# A nanobody against a GIY-YIG domain protein

The binder covers a patch of strands, flanking helices and loops on a GIY-YIG domain-containing protein from the Terrabacteria group. The surface mixes leucine and valine side chains with exposed backbone and charged groups.

Target sequence: MAPEKNTAEEETAYVYLLLCGDGTYYCGYTVDMERRLAAHRAGKGAKYTRGRGLLTLVYLERLPNKRAALCREAALKRLPRSRKEALLQSPGNLAGGENGNHL

Starting nanobody: QVQLVESGGGLVQPGGSLRLSCAASGSISGMYLVGWYRQAPGEQRESVASMDIYGNTDYADSVKGRFTISRDNAKNTVALQMNSLKPEDTAVYYCHAFILVGGRVLPYWGQGTQVTVSS

Folding the sequences together gives this model.
Amino acid sequence: MAPEKNTAEEETAYVYLLLCGDGTYYCGYTVDMERRLAAHRAGKGAKYTRGRGLLTLVYLERLPNKRAALCREAALKRLPRSRKEALLQSPGNLAGGENGNHL
Amino acid sequence: QVQLVESGGGLVQPGGSLRLSCAASGSISGMYLVGWYRQAPGEQRESVASMDIYGNTDYADSVKGRFTISRDNAKNTVALQMNSLKPEDTAVYYCHAFILVGGRVLPYWGQGTQVTVSS
Repeated sequence: MAPEKNTAEEETAYVYLLLCGDGTYYCGYTVDMERRLAAHRAGKGAKYTRGRGLLTLVYLERLPNKRAALCREAALKRLPRSRKEALLQSPGNLAGGENGNHL
Repeated sequence: QVQLVESGGGLVQPGGSLRLSCAASGSISGMYLVGWYRQAPGEQRESVASMDIYGNTDYADSVKGRFTISRDNAKNTVALQMNSLKPEDTAVYYCHAFILVGGRVLPYWGQGTQVTVSS
């Protein structure tokens, strides 16, 4: 029987970018992107995103576990705006669905 | 060079309707977030309506139920249908968009179109 700690740490996680209504980006991570977006739009996601208008998912990346997602999130947060925008067009971006719809 | 050009403004009586249109010209890859702002004399510019690439919308409380934002991605146009207009809606209305151009998401503003609601 696998230890519960190890099983929880191996759950797929996501790192994402939201384009806020004021044109700024918010970077976060989650194990459930649909629920996380709903929380942001209800004003319960983060202080930064409250009152910043419509929040648009523009970047989504899948990671093998929460630890990897936290490391990746920290790295993305340090990127300058132009580098974040390069991610939006990267082939690994899952935002816009699996059909590869580019914005 | 990308430009946003508004049209459809004018003078209308209270209770009337207007439809504003905004066309994006130039070579663009897409519009992430589009919207309409307005500014009355002596006031700050305020958001009226916005729509993202997924069709989600956000409206100012003062216009909910009366104004409807729409977009046509094939023509790179954005529209604002304004019904049940009130004198308080009098303002210059600006088209605004975050547009993907050359791998960057950049803000663009139209020149504005005057809407006047008066008897």

Every structure and binding effect here is computed, not measured. Numbering runs sequentially along each chain and follows no antibody scheme. Each mutant is built on the best design so far and compared with it.

## 1. Tyr54→Arg and Leu100→Thr

Binder Tyr54, in CDR2, lies against target Thr56, Leu57 and Gly96 and hydrogen-bonds to the Leu57 backbone. Binder Leu100, in CDR3, rests on target Gln89. The mutant's predicted interaction loses much of its strength. No reliable pose emerges, and either the lost ring or the shortened leucine could be responsible.

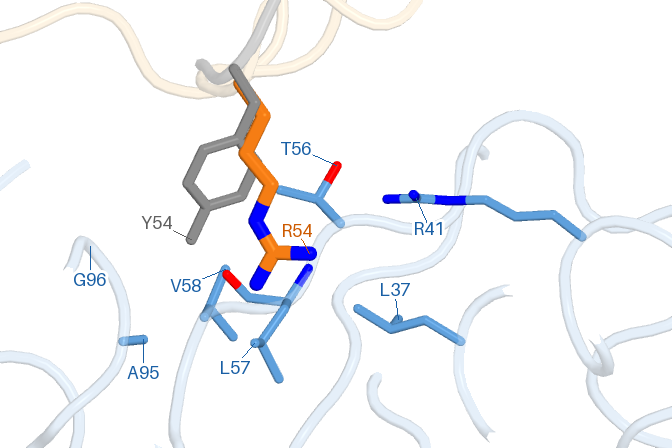
Tyr54→Arg on the earlier pose near target Thr56, Leu57 and Gly96, with the old side chain gray, the new one orange and target residues blue. These views use one predicted model apiece and draw its polar contacts as dashes; the text counts only contacts that most of the models share.

## 2. Tyr54→Thr and Gly103→Asn

Binder Tyr54 is replaced again, along with CDR3 Gly103, which grazes target Glu85 and Gln89. With both mutations present, the modelled hold loosens sharply. The binder cannot be placed with confidence. Threonine is probably too short to reach the Leu57 backbone, though Asn103 may also contribute.

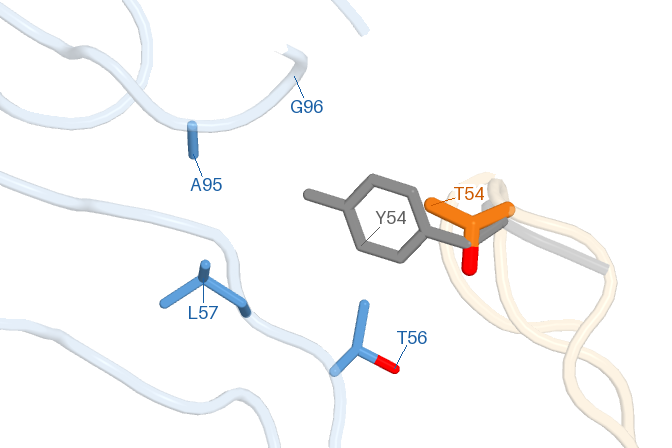
Tyr54→Thr on the earlier pose, near target Thr56, Leu57 and Gly96.

## 3. Ile53→Ser

Binder Ile53, in CDR2, packs against target Thr56 and Leu103. With serine here, predicted affinity falls steeply. The pose becomes uncertain, perhaps because so small a side chain offers the target little to touch.

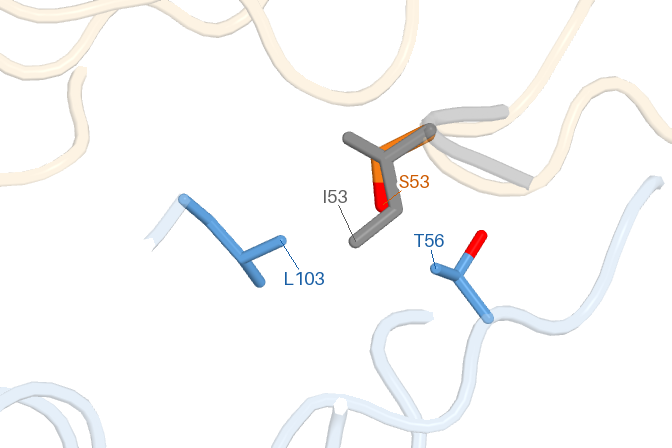
Ile53→Ser on the earlier pose, beside target Thr56 and Leu103.

## 4. Tyr32→Asp

Binder Tyr32, in CDR1, sits among target Leu19, Val58, Leu88 and Leu103. The mutation is predicted to strongly disfavor complex formation. No dependable pose remains. Aspartate would put a charge, costly to strip of water, where a broad ring covered hydrophobic side chains.

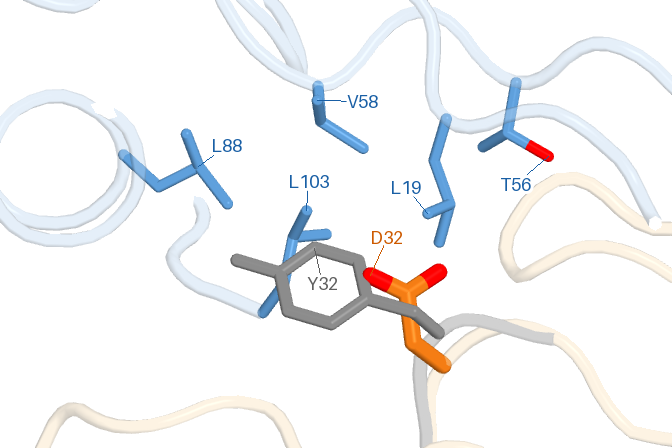
Tyr32→Asp on the earlier pose, among target Leu19, Val58, Leu88 and Leu103.

## 5. Gly30→Arg

Binder Gly30, in CDR1, only brushes target Leu103. Our model estimates that arginine boosts binding. Arg30 merely skims target Gly100, and binder Ile53 loses its packing on target Thr56, so the contacts do not explain the gain. Arg30 is carried forward.

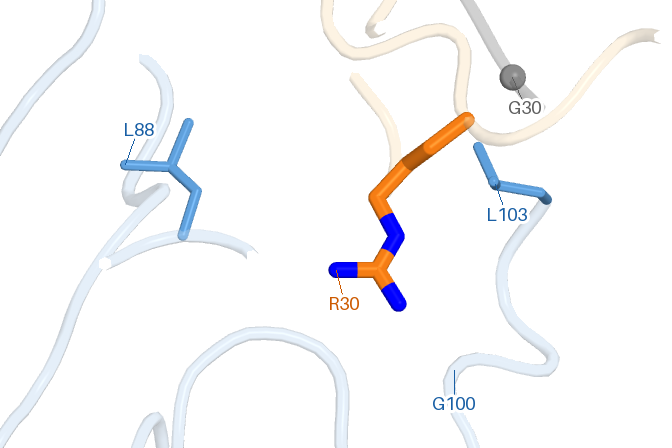
Gly30→Arg near target Leu88, Gly100 and Leu103.

## 6. Arg30→Tyr

The binder's new Arg30, in light contact with target Gly100, becomes aromatic. The prediction: essentially no change in binding. Tyr30 leans on target Leu103, and binder Ile53 regains target Thr56. This position seems to accept quite different large side chains. Arg30 stays.

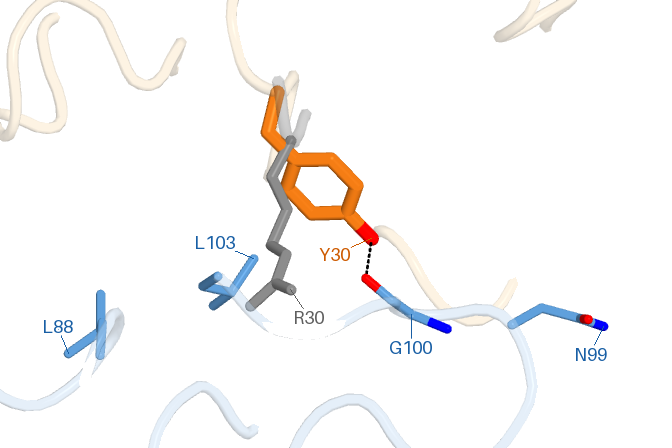
Arg30→Tyr near target Gly100 and Leu103.

## 7. Tyr54→Phe

Binder Tyr54 now packs on target Thr56, Leu57, Gly96 and His102. Its side chain hydrogen-bonds to the Leu57 and Gly96 backbone, and its own backbone bonds to His102. The mutant's computed interaction is far weaker than that of the best design so far.

No trustworthy pose is found. Phenylalanine lacks only the hydroxyl, which suggests that the side chain's hydrogen bonding is essential. Arginine and threonine presumably could not offer a donor in the same place.

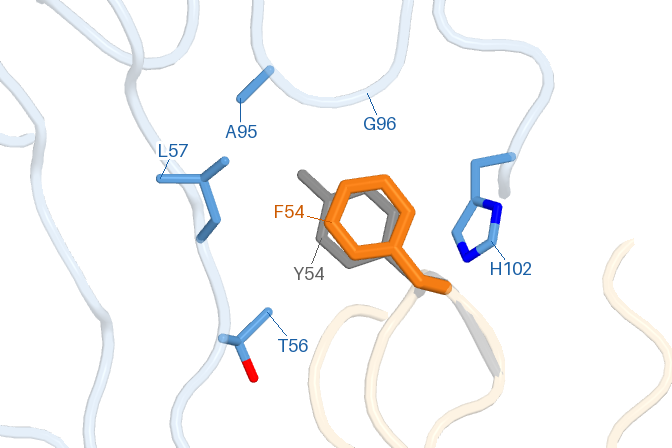
Tyr54→Phe on the earlier pose, near target Leu57, Gly96 and His102.

## 8. Met31→Asp and Arg104→Lys

Binder Met31, in CDR1, has no consistent target contact. Binder Arg104, in CDR3, touches target Ser82 and forms a salt bridge with Glu85. With this pair, the predicted hold loosens greatly.

The binder shifts: Lys104 packs on target Pro91 and bonds to its backbone, while Asp31 grazes target Gly97 and Asn101. Keeping the positive charge does not preserve the salt bridge here, but either mutation could drive the move.

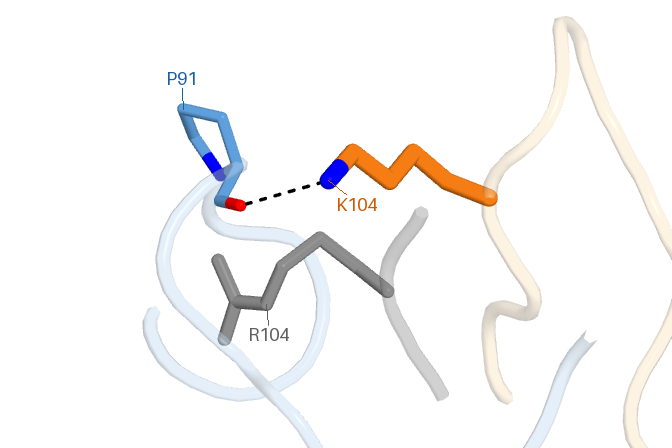
Arg104→Lys near target Pro91, with the old binder laid onto the new pose.

## 9. Val105→Gly

Binder Val105, in CDR3, packs on target Glu85 and bonds to it through its own backbone. With glycine, affinity is expected to drop sharply. The model settles on no clear pose. Glycine removes the packing and adds flexibility, which may unsettle the backbone hydrogen bond.

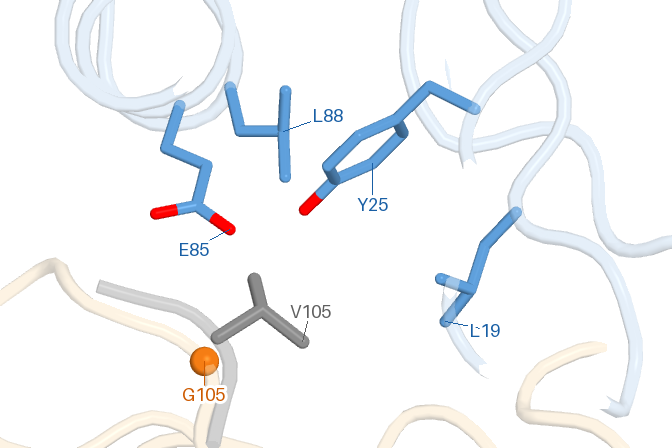
Val105→Gly on the earlier pose, near target Leu19, Tyr25, Glu85 and Leu88.

## 10. Leu33→Ile and Asp58→Asn

Binder Leu33, in CDR1, contacts target Gly21 and Leu54, and CDR2 Asp58 also lies on Leu54. Together the mutations are predicted to favor complex formation.

Ile33 packs on target Leu19 and Thr56 instead, Asn58 keeps Leu54, and binder Asp52 gains a hydrogen bond to Thr56. Isoleucine may fit the strands better, and a neutral amide may suit a leucine neighbor, but the effects cannot be separated. Both are carried forward.

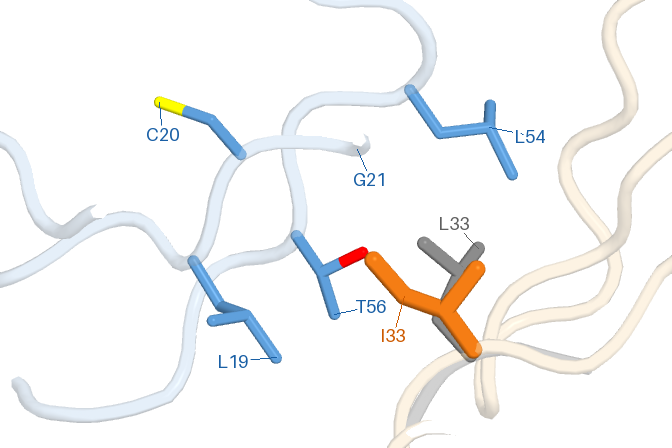
Leu33→Ile near target Leu19, Gly21, Leu54 and Thr56.

## 11. Ile53→Pro and Gly103→Arg

Binder Ile53 now only skims target Thr56, Glu98 and Asn99, and binder Gly103 skims target Glu85, Ala86 and Gln89. Our model estimates that the pair greatly diminishes binding.

Pro53 packs on Thr56, while Arg103 hardly meets Glu85 and Gln89. Binder Ile33 and Gly102 gain contacts, but binder Asp52 loses its bond to Thr56 and binder Phe98 leaves target Asp22. Adding a proline or removing a glycine could each strain a loop.

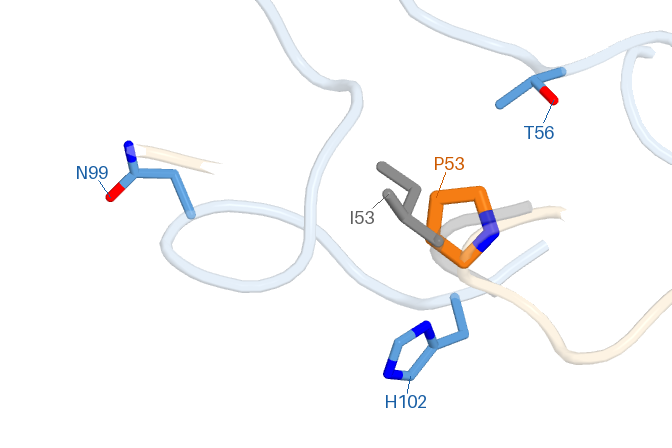
Ile53→Pro near target Thr56, Asn99 and His102.

## 12. Val105→Leu

Binder Val105, with its packing and backbone bond to target Glu85, grows by a carbon. The prediction: a worse binder. Leu105 keeps both interactions and adds target Leu19 and Tyr25, so the contacts alone do not explain the loss. The larger side chain may fit less comfortably.

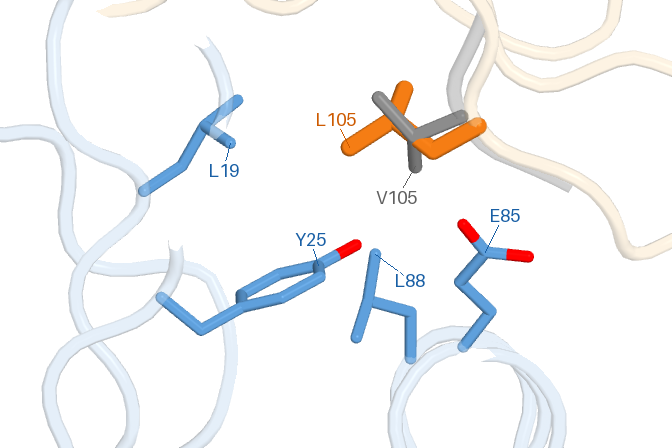
Val105→Leu near target Leu19, Tyr25 and Glu85.

## 13. Phe98→Leu

Binder Phe98, in CDR3, covers target Leu19, Asp22 and Gly23. The mutant's modelled interaction keeps about the same strength. Leu98 retains Leu19 and Gly23, while binder Val105 gains packing on Leu19 and a backbone bond to target Arg81. The ring appears dispensable, but Phe98 stays in the best design so far.

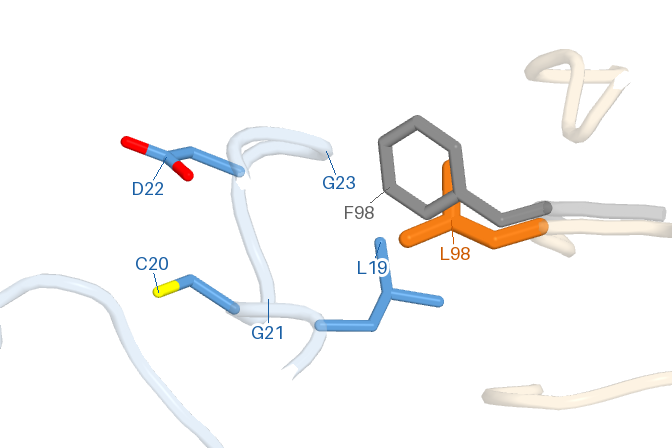
Phe98→Leu near target Leu19, Asp22 and Gly23.

## 14. Ile53→Arg and Phe98→Leu

The same change at binder Phe98 is paired with one at Ile53, which lightly touches target Thr56, Glu98 and Asn99. With both present, the predicted hold tightens.

Arg53 hydrogen-bonds to the backbone of target Ala95 and Leu98 covers target Leu19 and Gly23, although binder Tyr54 stops packing on Thr56. Since Leu98 alone was neutral, arginine probably supplies the gain, reaching loop backbone that serine or proline could not. Both are carried forward.

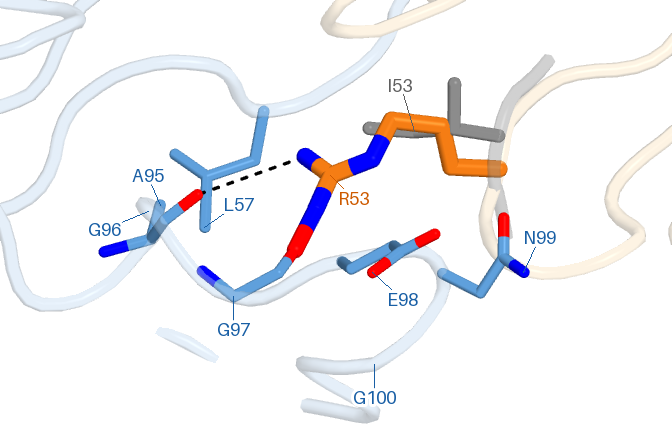
Ile53→Arg beside the target loop from Ala95 to Gly100.

## 15. Arg30→Asn and Leu100→Phe

Binder Arg30 now hydrogen-bonds to the backbone of target Leu88, and binder Leu100 rests on target Gln89. With these mutations, computed affinity stays roughly level.

Asn30 has no lasting contact, while Phe100 spans Leu88 and Gln89. Binder Arg53 gains a bond to the target Leu57 backbone, and binder Val105 trades packing on Glu85 for Leu19. Gains and losses may cancel, and neither mutation is kept.

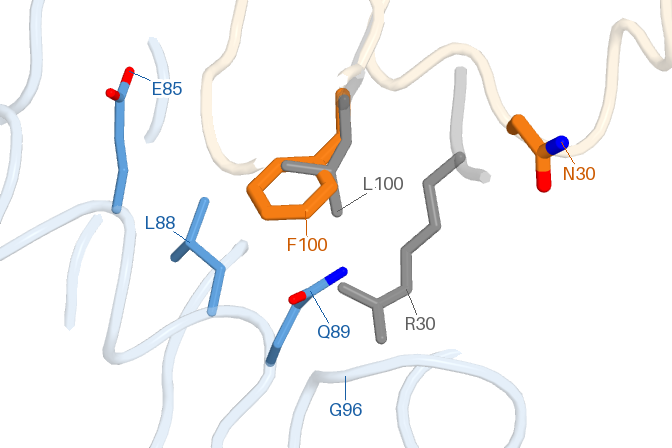
Leu100→Phe and Arg30→Asn near target Glu85, Leu88 and Gln89.

## 16. Val105→Ile

Binder Val105, still packed and bonded against target Glu85, becomes another β-branched residue. The change is predicted to disfavor complex formation.

Ile105 keeps the backbone bond but packs on target Leu19 instead. Binder Asn56 gains target Arg41, while binder Tyr32 loses Leu88 and binder Leu100 loses Gln89. The extra bulk may nudge the binder off that helix.

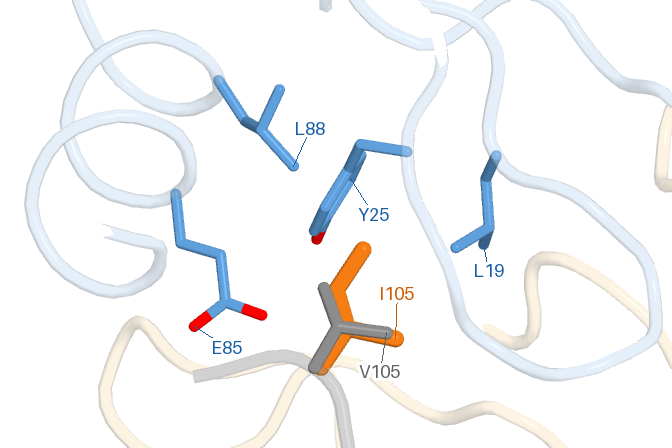
Val105→Ile near target Leu19, Glu85 and Leu88.

## 17. Val105→Lys

Binder Val105 next gives way to a positive charge beside its partner, target Glu85. Our model estimates that binding is severely diminished. No convincing pose forms. Despite the nearby acid, lysine is probably too long and polar for a spot bordered by target Leu19 and Leu88.

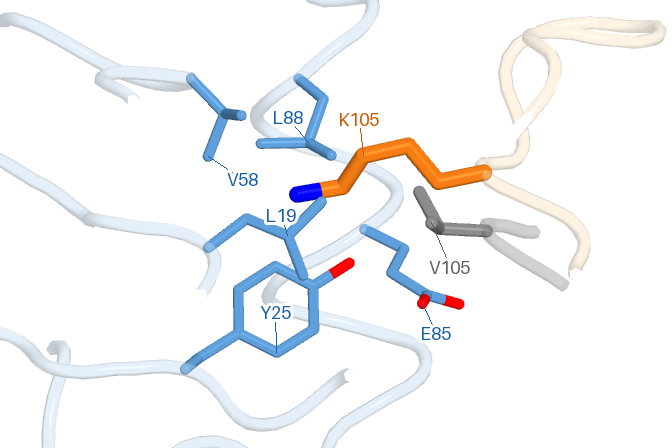
Val105→Lys on the earlier pose, near target Leu19, Glu85 and Leu88.

## 18. Leu98→Val and Leu100→Phe

Binder Leu98 lies on target Leu19 and Gly23, and binder Leu100 on target Gln89. The prediction: a weaker binder.

Val98 keeps Leu19 but swaps Gly23 for Gly21, and Phe100 touches only Gln89. Binder Ile33, Tyr54 and His96 gain contacts, while binder Asn58 loses target Leu54. Valine may be too short, though it is never tested alone.

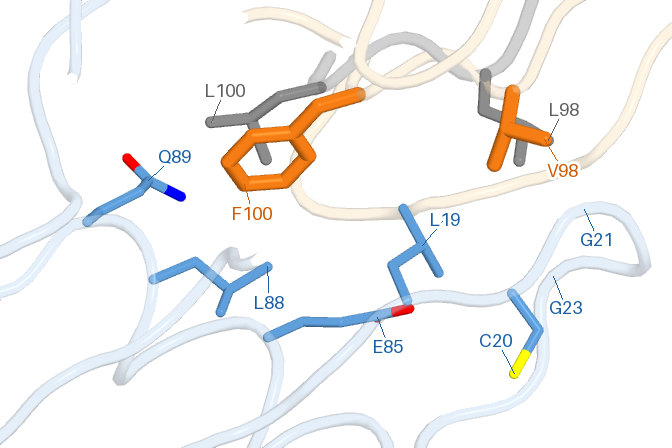
Leu98→Val and Leu100→Phe near target Leu19, Gly21, Gly23 and Gln89.

## The final design

The best design overall is mutant 14, which carries Gly30→Arg, Leu33→Ile, Ile53→Arg, Asp58→Asn and Phe98→Leu. It is predicted to bind far better than the start, with a confidently modelled interface.

Final sequence: QVQLVESGGGLVQPGGSLRLSCAASGSISRMYIVGWYRQAPGEQRESVASMDRYGNTNYADSVKGRFTISRDNAKNTVALQMNSLKPEDTAVYYCHALILVGGRVLPYWGQGTQVTVSS

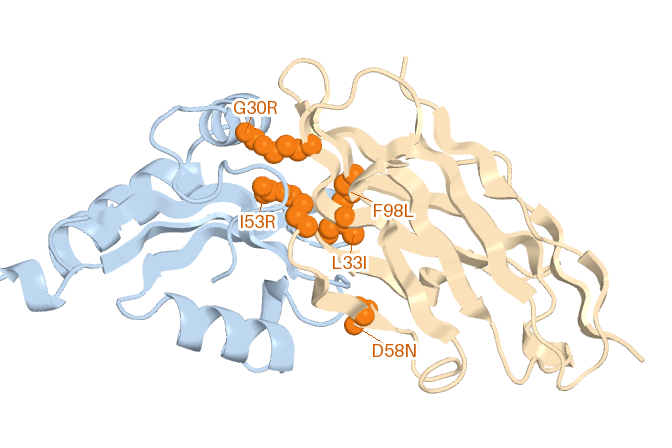
The final complex, with the target pale blue, the binder pale orange and side chains that differ from the start as orange spheres.

## What this target wants

The predictions favor binder Tyr32 over the hydrophobic patch of target Leu19, Val58 and Leu88, and binder Tyr54 with its hydroxyl at the target Leu57 backbone. Binder position 105 does best as compact valine against target Glu85, and position 98 takes leucine or phenylalanine over target Leu19 and Gly23.

Around these, the favored design uses Arg53 to reach the target Ala95 backbone and pairs Ile33 with Asn58 on target Thr56 and Leu54. Binder Asp52, never varied, forms a salt bridge with target Arg41, and binder Leu100 rests on target Gln89. Position 30 is permissive, with arginine and tyrosine faring alike.

The predictions argue against aspartate at binder position 32, loss of the Tyr54 hydroxyl, serine at 53, and either shrinking or enlarging Val105. Additional contacts do not by themselves mean stronger predicted binding.